# Mutating an antibody Fv against a putative phage protein

The target is a putative phage protein of the TIGR01671 family, from Bacillales.

Target sequence: MVNSRFKFRAWEKNLKEIIPVYNIDFEKRMINTDLAWRTFDEVELMQFTGLYDKHHKPIYEGDILRHPPKNEWEEKNFVAFEVFYHDNNNADNHVGFQMNRLHFHGAYAGYYMTEKFLPRYTEGMIVIGNVFENPELVAKKE

Starting Fv: VH: EVKLEESGGGLVQPGGSMKLSCVASGFTSKDYAVNWVRQSPEKGLEWVAEIDFEGDDYVTYYAESVKGRFTISSDKSKRSVYLQMNNLRAEDTGIYFCSLIVMPRMYWGQGTLVTVSS VL: QAVVTQESALTTSPGETVTLTCRSSTGAVTSSNFANWVQEKPDHLFTGLIGGTNVRVPGVPARFSGSLIGDKAALTITGAQTDDEAIYFCALRLDGKLVFGGGTKLTVL

Folding the sequences together gives this model.
């Protein structure tokens, strides 16, 4: 079955770039991009979640989302959401894509909680980056 | 334990001035906000002003009803926040609370009464 | 001018679960509105319960929880007690301002 949810992108660790994924060879543990083959150790694979942001941008594993800010205060005190896959290591959560709530500014800094990854939440959000290209958006304050 | 102590309230005539103080202790974060919130029978709880700290920097915000008349300020060495109130009006009468927001939790002081009356 | 709306009064019984709601005139309440729940008891004694939608203040009993339900913020008391009789205020961050609701008087009979 050809299924639209089986889409991937990869972070290429040496180039420090997001690259397309055309083939995945699980036996040889390699991927094919338009330029060359890469081993699984050379990349971080990110799966398409099946959901889209407010502008119909596909949401991938590792993406960072936010609600569009409505004013200067929300620009400063914005809440970001890191998309990740939960594999049941925590008995209180379901297996699947989830979001970590991230906040790094002002009186609300250093706060985290997991939120549900559902269309009614993501359709109002925008993709603003990902954990590889935008590590500053997920860096914790000390 | 977080502790907030307000002082400086009392009776004042319309057009007068008054300065409230809030001493905030029992927390270690450099990222926090202190708010003045007042309570009156007519309006319930009404936010007045905020000073929002991010490290050594800060931003202040004011309710429209007090903008231009009230000034929020701080002395970090004394762990103190102040509310300078000028050109006071009868509608400014109420119990003024200092409140702290840190790691999204909100803490409250005991309040200080401000009465604006002839 | 943004308005925060709460039920004016609710009645419950000891042991029951009750949910208080908090609506914004500007649209759906989200995590970006940092909902706060505050309890007022006699002699103007204010105690913070929940901040940032669902974060309990240290020392607040576990029977108090916060959430988003539909377009509203919600405070749920699971197993209400007679000493939970109080006025409960919601505050939301709307356009950079902290906006309080009118409060919900909870009666426990």
């Amino acid at each position: 079955m050809v299924n639209s949810r089986f889409k991937f992108r990869a972070w290429e660790k040496n180039l420090k770039e997001i690259i397309p994924v055309y083939n995945i060879d699980f036996e040889k543990r390699m991927i094919n991009t338009d330029l060359a083959w890469r081993t699984f150790d050379e990349v971080e694979l990110m799966q398409f979640t099946g959901l889209y942001d407010k502008h119909h941008k596909p949401i991938y594993e590792g993406d960072i989302l936010r609600h569009p800010p409505k004013n200067e205060w929300e620009e400063k005190n914005f809440v970001a959401f890191e998309v990740f896959y939960h594999d049941n290591n925590n008995a209180d959560n379901h297996v699947g894509f989830q979001m970590n709530r991230l906040h790094f500014h002002g009186a609300y800094a250093g706060y985290y909680m997991t939120e549900k990854f559902l269309p009614r939440y993501t359709e109002g959000m925008i993709v603003i980056g990902n954990v590889f290209e935008n590590p500053e958006l997920v860096a914790k304050k000390e | 334990e977080v502790k907030l102590e307000e002082s400086g309230g009392g009776l004042v005539q319309p057009g007068g001035s008054m300065k409230l103080s809030c001493v905030a202790s029992g927390f270690t974060s450099k990222d926090y906000a202190v708010n003045w919130v007042r309570q009156s029978p007519e309006k319930g709880l009404e936010w007045v002003a905020e000073i929002d700290f991010e490290g050594d920097d800060y931003v202040t915000y004011y309710a429209e009803s007090v903008k231009g008349r009230f000034t929020i300020s701080s002395d970090k060495s004394k762990r103190s926040v102040y509310l300078q109130m000028n050109n006071l009006r009868a509608e400014d009468t109420g119990i003024y609370f200092c409140s702290l927001i840190v790691m999204p939790r909100m803490y409250w002081g005991q309040g200080t009464l401000v009465t604006v009356s002839s | 001018q943004a308005v925060v709306t709460q039920e004016s009064a609710l009645t419950t019984s000891p042991g029951e679960t009750v949910t208080l709601t908090c609506r914004s005139s500007t649209g759906a309440v989200t995590s970006s509105n940092f909902a706060n729940w505050v309890q007022e008891k006699p002699d103007h004694l204010f105690t913070g319960l929940i901040g940032g939608t669902n974060v309990r203040v240290p020392g607040v009993p576990a029977r108090f929880s916060g959430s988003l339900i539909g377009d509203k913020a919600a405070l749920t008391i699971t197993g209400a007690q007679t000493d939970d009789e109080a006025i409960y205020f919601c505050a939301l961050r709307l356009d950079g301002k902290l906006v309080f609701g009118g409060g919900t008087k909870l009666t426990v009979l």

Every structure and binding outcome here is computed, not measured. H: and L: mark the binder's heavy and light chains, each numbered sequentially; unprefixed residues are the target's.

At the start, CDR-H3 lies against A107, Y108 and Y111, while H:D52 forms a salt bridge with K76. L:F34 nestles among W73, V79, H103 and Y108, and H:Y61 and L:R93 also lean on W73. Each step is compared with the template, the best design so far.

## Step 1: H:A33P

Is H:A33P expected to enhance or reduce affinity?

Result: Expected to reduce it greatly. This CDR-H1 alanine only grazes A107, and the variant cannot be placed reliably. Proline may distort the loop's backbone.

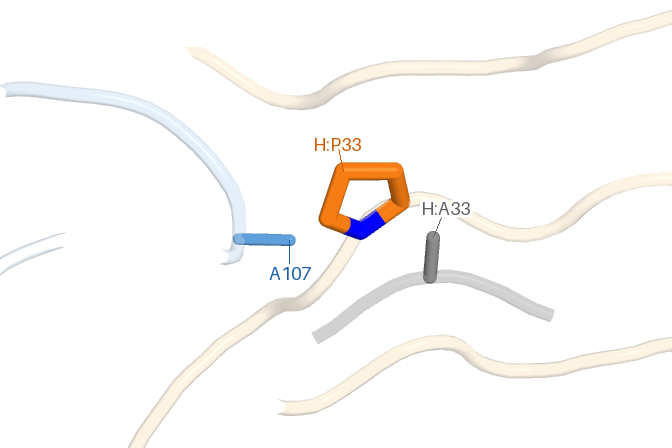
H:A33P near A107, with the old side chain gray, the new one orange and target residues blue. The close-ups each come from a single predicted structure, whose polar contacts are dashed; the text counts only contacts that most of the models share.

## Step 2: L:R93V and L:D95S

Up, down or flat: how do L:R93V and L:D95S affect predicted binding?

Result: Sharply down. In CDR-L3, the arginine rests on W73 and the aspartate on N71. Shorter, uncharged replacements may not reach them, and no dependable pose emerges.

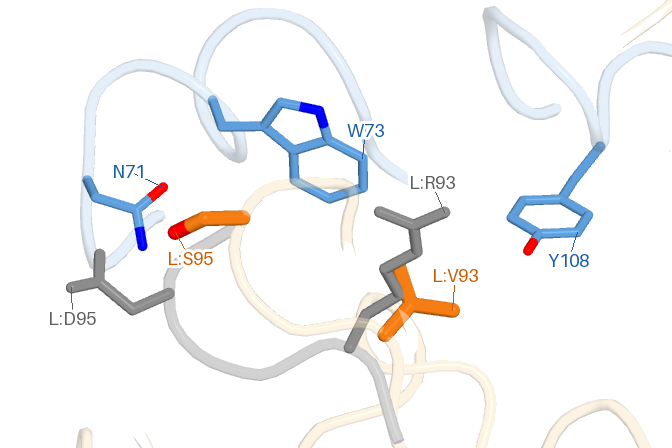
L:R93V and L:D95S with N71, W73 and Y108.

## Step 3: L:D95E and L:G96P

Would L:D95E and L:G96P be worth keeping?

Result: No, predicted binding declines steeply. L:D95 meets N71, L:G96 skims N71 and W73, and the variant's placement is uncertain. Glutamate's length or proline's rigidity could upset CDR-L3.

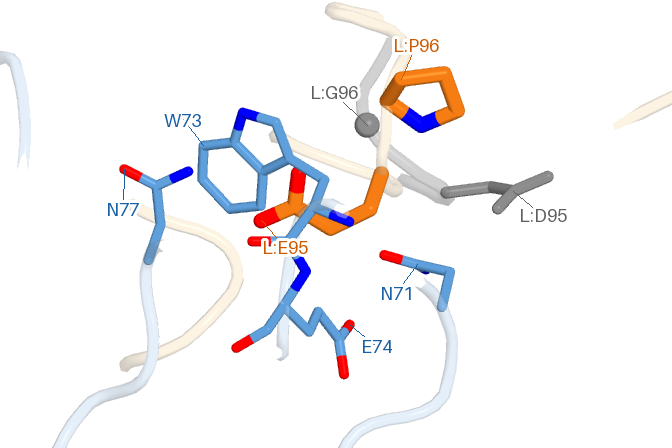
L:D95E and L:G96P laid onto the template's pose, with N71 and W73.

## Step 4: L:S32R and L:D95Y

Do L:S32R and L:D95Y give the target a stronger partner?

Result: No, a weaker one is predicted, without a trustworthy pose. The CDR-L1 serine brushes H67, W73 and V79. Arginine there might repel nearby R66, though the bulky tyrosine beside N71 could also be responsible.

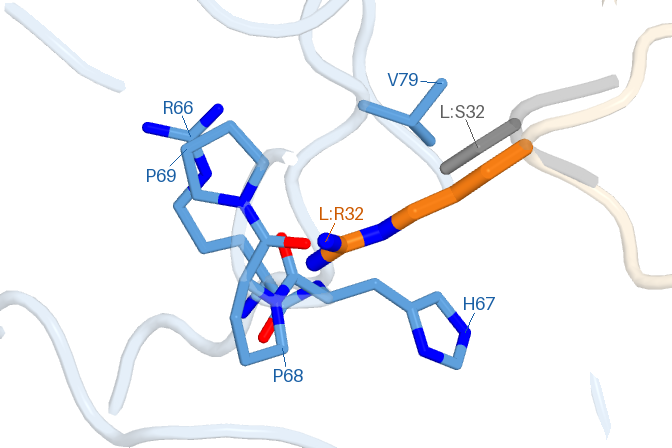
L:S32R laid onto the template's pose, with R66, H67 and V79.

## Step 5: L:S31R

What happens to affinity when L:S31R is introduced?

Result: Predicted affinity falls a long way. This CDR-L1 serine touches F81 and hydrogen-bonds to E115. Arginine yields no clear binding arrangement, perhaps because its charge lands near R101.

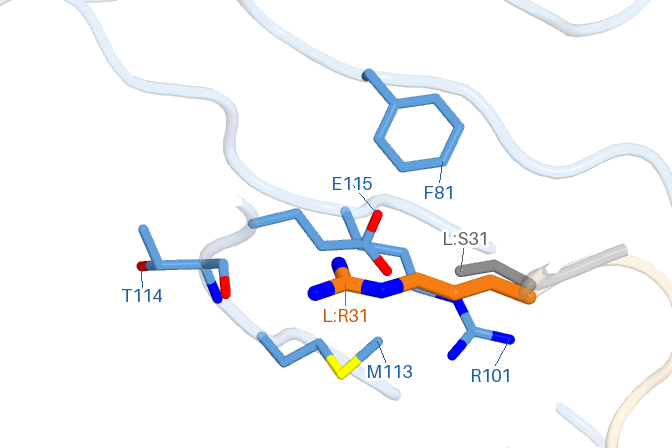
L:S31R laid onto the template's pose, with F81, R101 and E115.

## Step 6: H:E54S

Is H:E54S likely to make the binder stickier?

Result: No, likely far less sticky, with the pose in doubt. The CDR-H2 glutamate has only glancing contact with K76, H105 and G106, too little to explain the drop. Lost attraction to K76 may contribute.

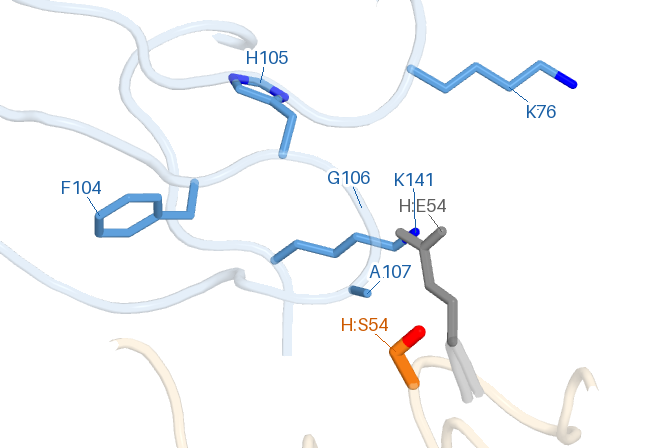
H:E54S with K76, H105 and G106.

## Step 7: L:S31V and L:G52N

Are L:S31V and L:G52N expected to enhance or reduce affinity?

Result: Expected to do neither. Valine keeps the F81 contact but cannot hydrogen-bond to E115. In CDR-L2, asparagine retains glycine's backbone bond to R101 and adds a hydrogen bond to H103. Gains and losses may cancel, and the starting design remains the template.

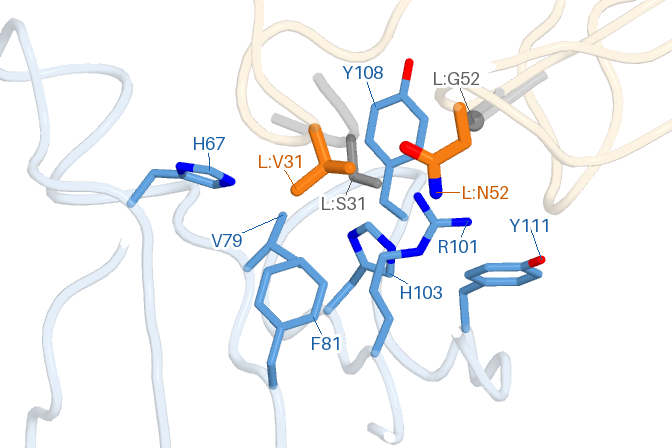
L:S31V and L:G52N with F81, R101 and H103.

## Step 8: H:D31L and L:F34Q

Up, down or flat: where do H:D31L and L:F34Q take predicted binding?

Result: Far down, leaving no convincing pose. H:D31 in CDR-H1 just reaches G106 and A107, whereas L:F34 in CDR-L1 fills a largely aromatic pocket. Polar glutamine probably suits that pocket poorly, but the mutations' effects cannot be separated.

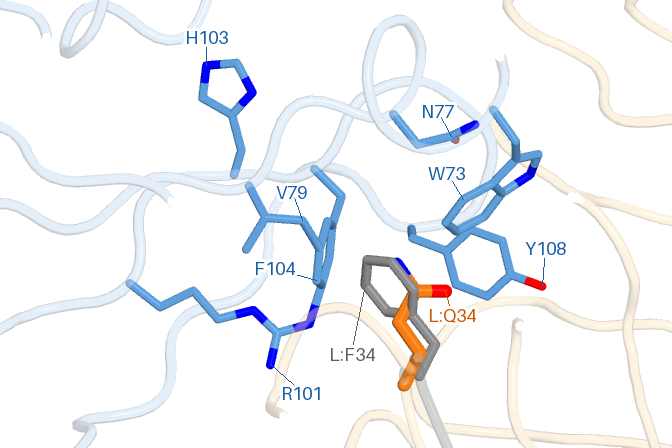
L:F34Q with W73, V79, H103 and Y108.

## Step 9: L:S32D

Would L:S32D be worth keeping?

Result: Yes, predicted binding improves greatly. Where serine made only light contact, aspartate forms a salt bridge with R66, hydrogen-bonds to the V79 backbone and packs against E74 and F78. These gains apparently outweigh the like charge of E74. This variant becomes the template.

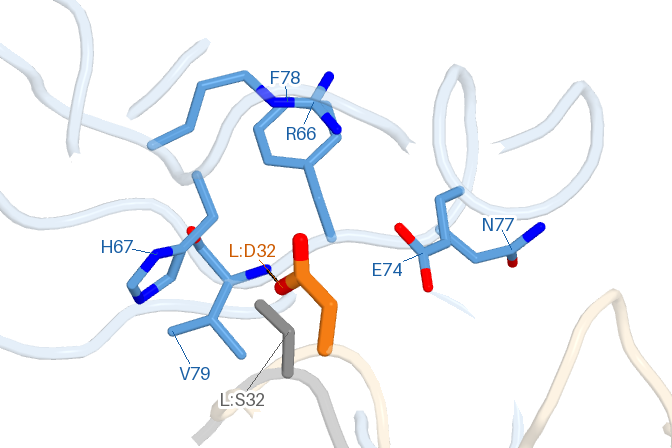
L:S32D with R66, E74, F78 and V79.

## Step 10: H:P104N

Does H:P104N give the target a stronger partner?

Result: No, a weaker one is predicted. In CDR-H3, asparagine keeps proline's contact with Y108 and adds hydrogen bonds to the A107–A109 backbone. However, the pose shifts, breaking the L:D32–R66 salt bridge and the L:N33–E74 hydrogen bond. The heavy chain's gains seem not to repay those losses.

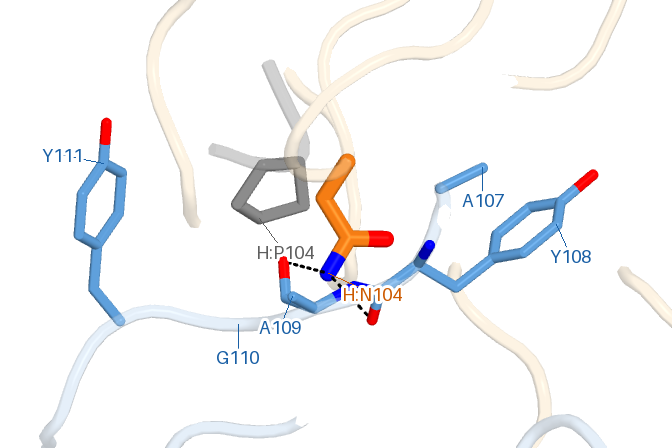
H:P104N with A107, Y108 and A109.

## Step 11: L:T30L and L:S31K

What happens to affinity with L:T30L and L:S31K?

Result: Predicted affinity falls sharply. The template's threonine sits against H67 and its serine against V79, while the variant finds no settled position. Lysine may repeat arginine's trouble near R101, though leucine could also crowd H67.

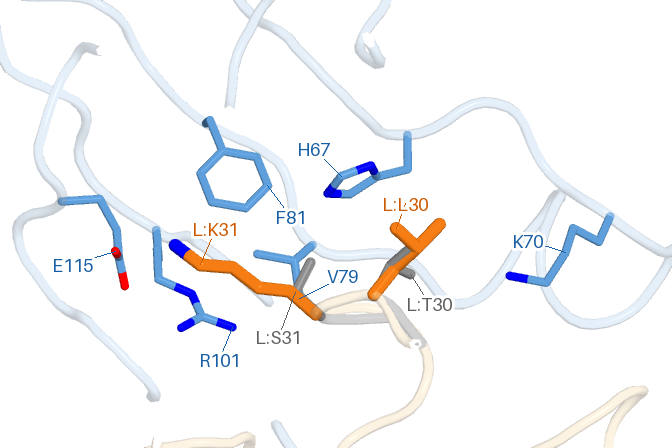
L:T30L and L:S31K laid onto the template's pose, with H67, V79 and R101.

## Step 12: L:R93L

Is L:R93L likely to make the binder stickier?

Result: No, likely much less sticky, and its pose is unreliable. Here the arginine lies on W73 and hydrogen-bonds to Y108. Leucine, like valine earlier, offers neither that bond nor a positive charge to favor the aromatic ring.

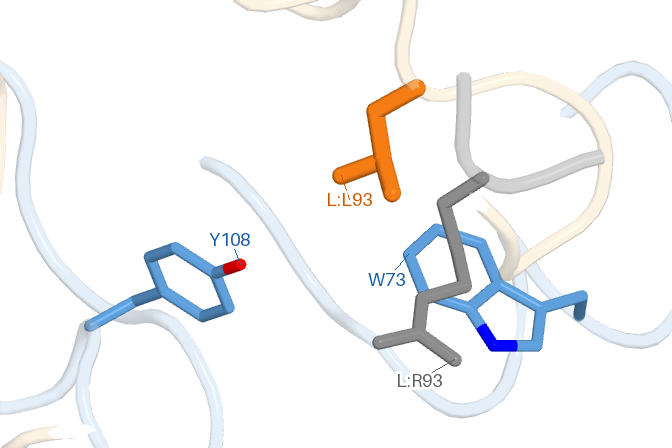
L:R93L with W73 and Y108.

## Step 13: L:F34L

Is L:F34L expected to enhance or reduce affinity?

Result: Expected to reduce it greatly. Phenylalanine spans W73, V79, H103 and Y108; leucine holds only Y108. Being hydrophobic is apparently insufficient without the broad, flat ring.

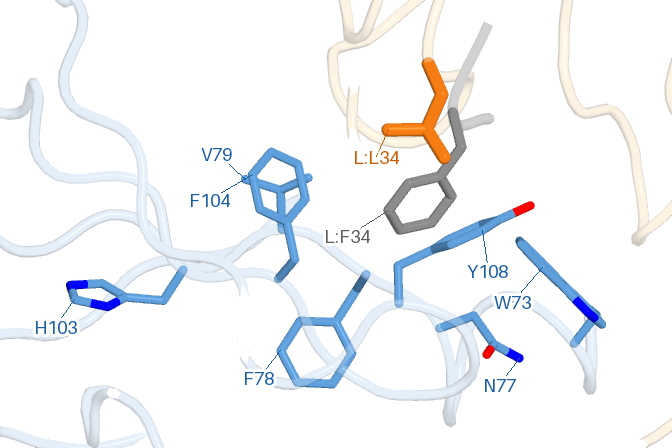
L:F34L with W73, V79, H103 and Y108.

## Step 14: H:D31N and H:R105P

Up, down or flat: how do H:D31N and H:R105P affect predicted binding?

Result: Up. Aspartate touched G106; asparagine meets A107 and hydrogen-bonds to the A109 backbone. H:E54 gains a bond to the G106 backbone, although CDR-H3 loses its A107 contacts and L:R93 its bond to Y108. Neither residue at H:105 steadily touches the target, but proline might help by stiffening CDR-H3. Both mutations enter the template, sharing the credit.

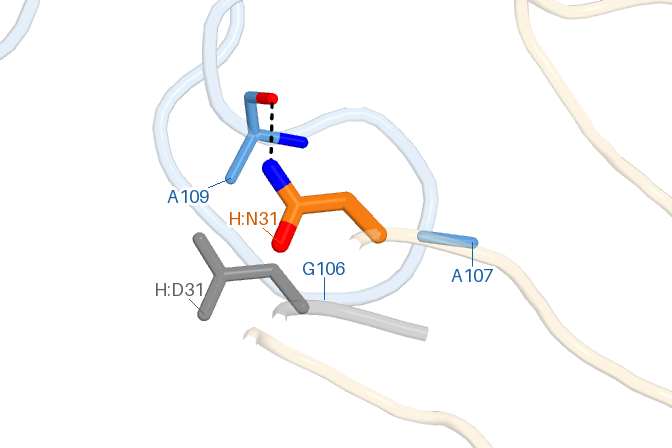
H:D31N with G106, A107 and A109.

## Step 15: H:I101L and L:S31F

Would H:I101L and L:S31F be worth keeping?

Result: Yes, predicted binding improves. In CDR-H3, leucine keeps isoleucine's Y108 contact and regains A107. Serine at L:31 touched V79 and F81, whereas phenylalanine spreads across H67, F81, R101, E115 and Y121. Either or both may help by filling space, and both are carried forward.

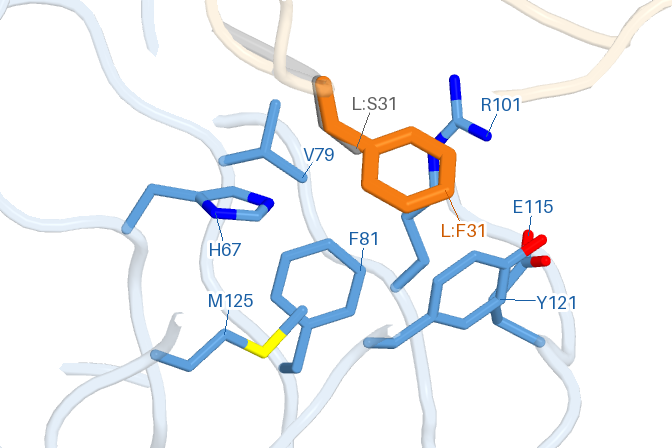
L:S31F with H67, F81, R101, E115 and Y121.

## Step 16: L:F31I and L:N36D

Do L:F31I and L:N36D give the target a stronger partner?

Result: No, a much weaker one is predicted. Isoleucine touches V79, F81 and R101 but misses H67, E115 and Y121. At L:36 in CDR-L1, asparagine's faint contact with Y108 disappears, and L:A28 loses its backbone bond to K70. The smaller footprint and the added charge are both plausible causes.

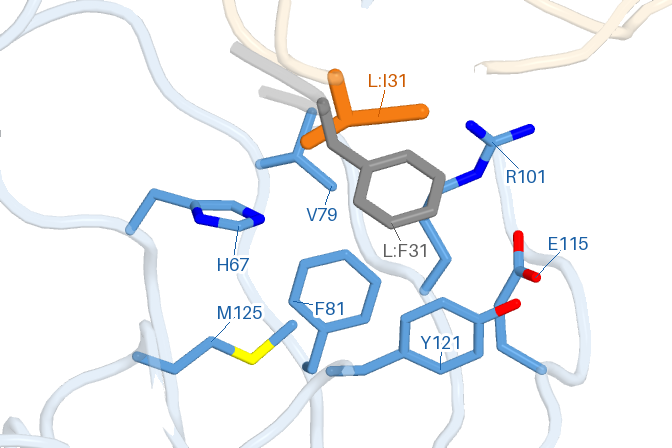
L:F31I with V79, F81, R101 and Y121.

## The final design

The best design comes from step 15 and carries H:D31N, H:I101L, H:R105P, L:S31F and L:S32D. It is predicted to bind far better than the start, with a confidently modelled interface.

Final Fv: VH: EVKLEESGGGLVQPGGSMKLSCVASGFTSKNYAVNWVRQSPEKGLEWVAEIDFEGDDYVTYYAESVKGRFTISSDKSKRSVYLQMNNLRAEDTGIYFCSLLVMPPMYWGQGTLVTVSS VL: QAVVTQESALTTSPGETVTLTCRSSTGAVTFDNFANWVQEKPDHLFTGLIGGTNVRVPGVPARFSGSLIGDKAALTITGAQTDDEAIYFCALRLDGKLVFGGGTKLTVL

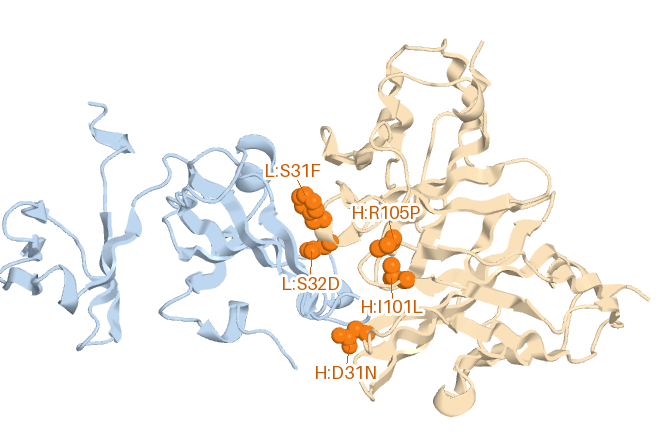
The final complex, target pale blue and binder pale orange, with side chains that differ from the start as orange spheres.

## What this target wants

The predictions favor an interface carried largely by CDR-L1: aspartate at L:32 to pair with R66, and phenylalanine at L:34 to fill the pocket between W73, V79, H103 and Y108. They also favor arginine at L:93 against W73, glutamate at H:54 beside G106, and proline at H:104 against Y108 and Y111.

Supported only by paired mutations are an aromatic ring at L:31 over F81 and Y121, leucine at H:101 against A107 and Y108, asparagine at H:31 bonding to the A109 backbone, and proline at H:105.

The predictions disfavor positive charges at L:31 and probably L:32, aliphatic replacements at L:34 or L:93, proline at H:33, and new hydrogen bonds that come at the cost of the R66 salt bridge.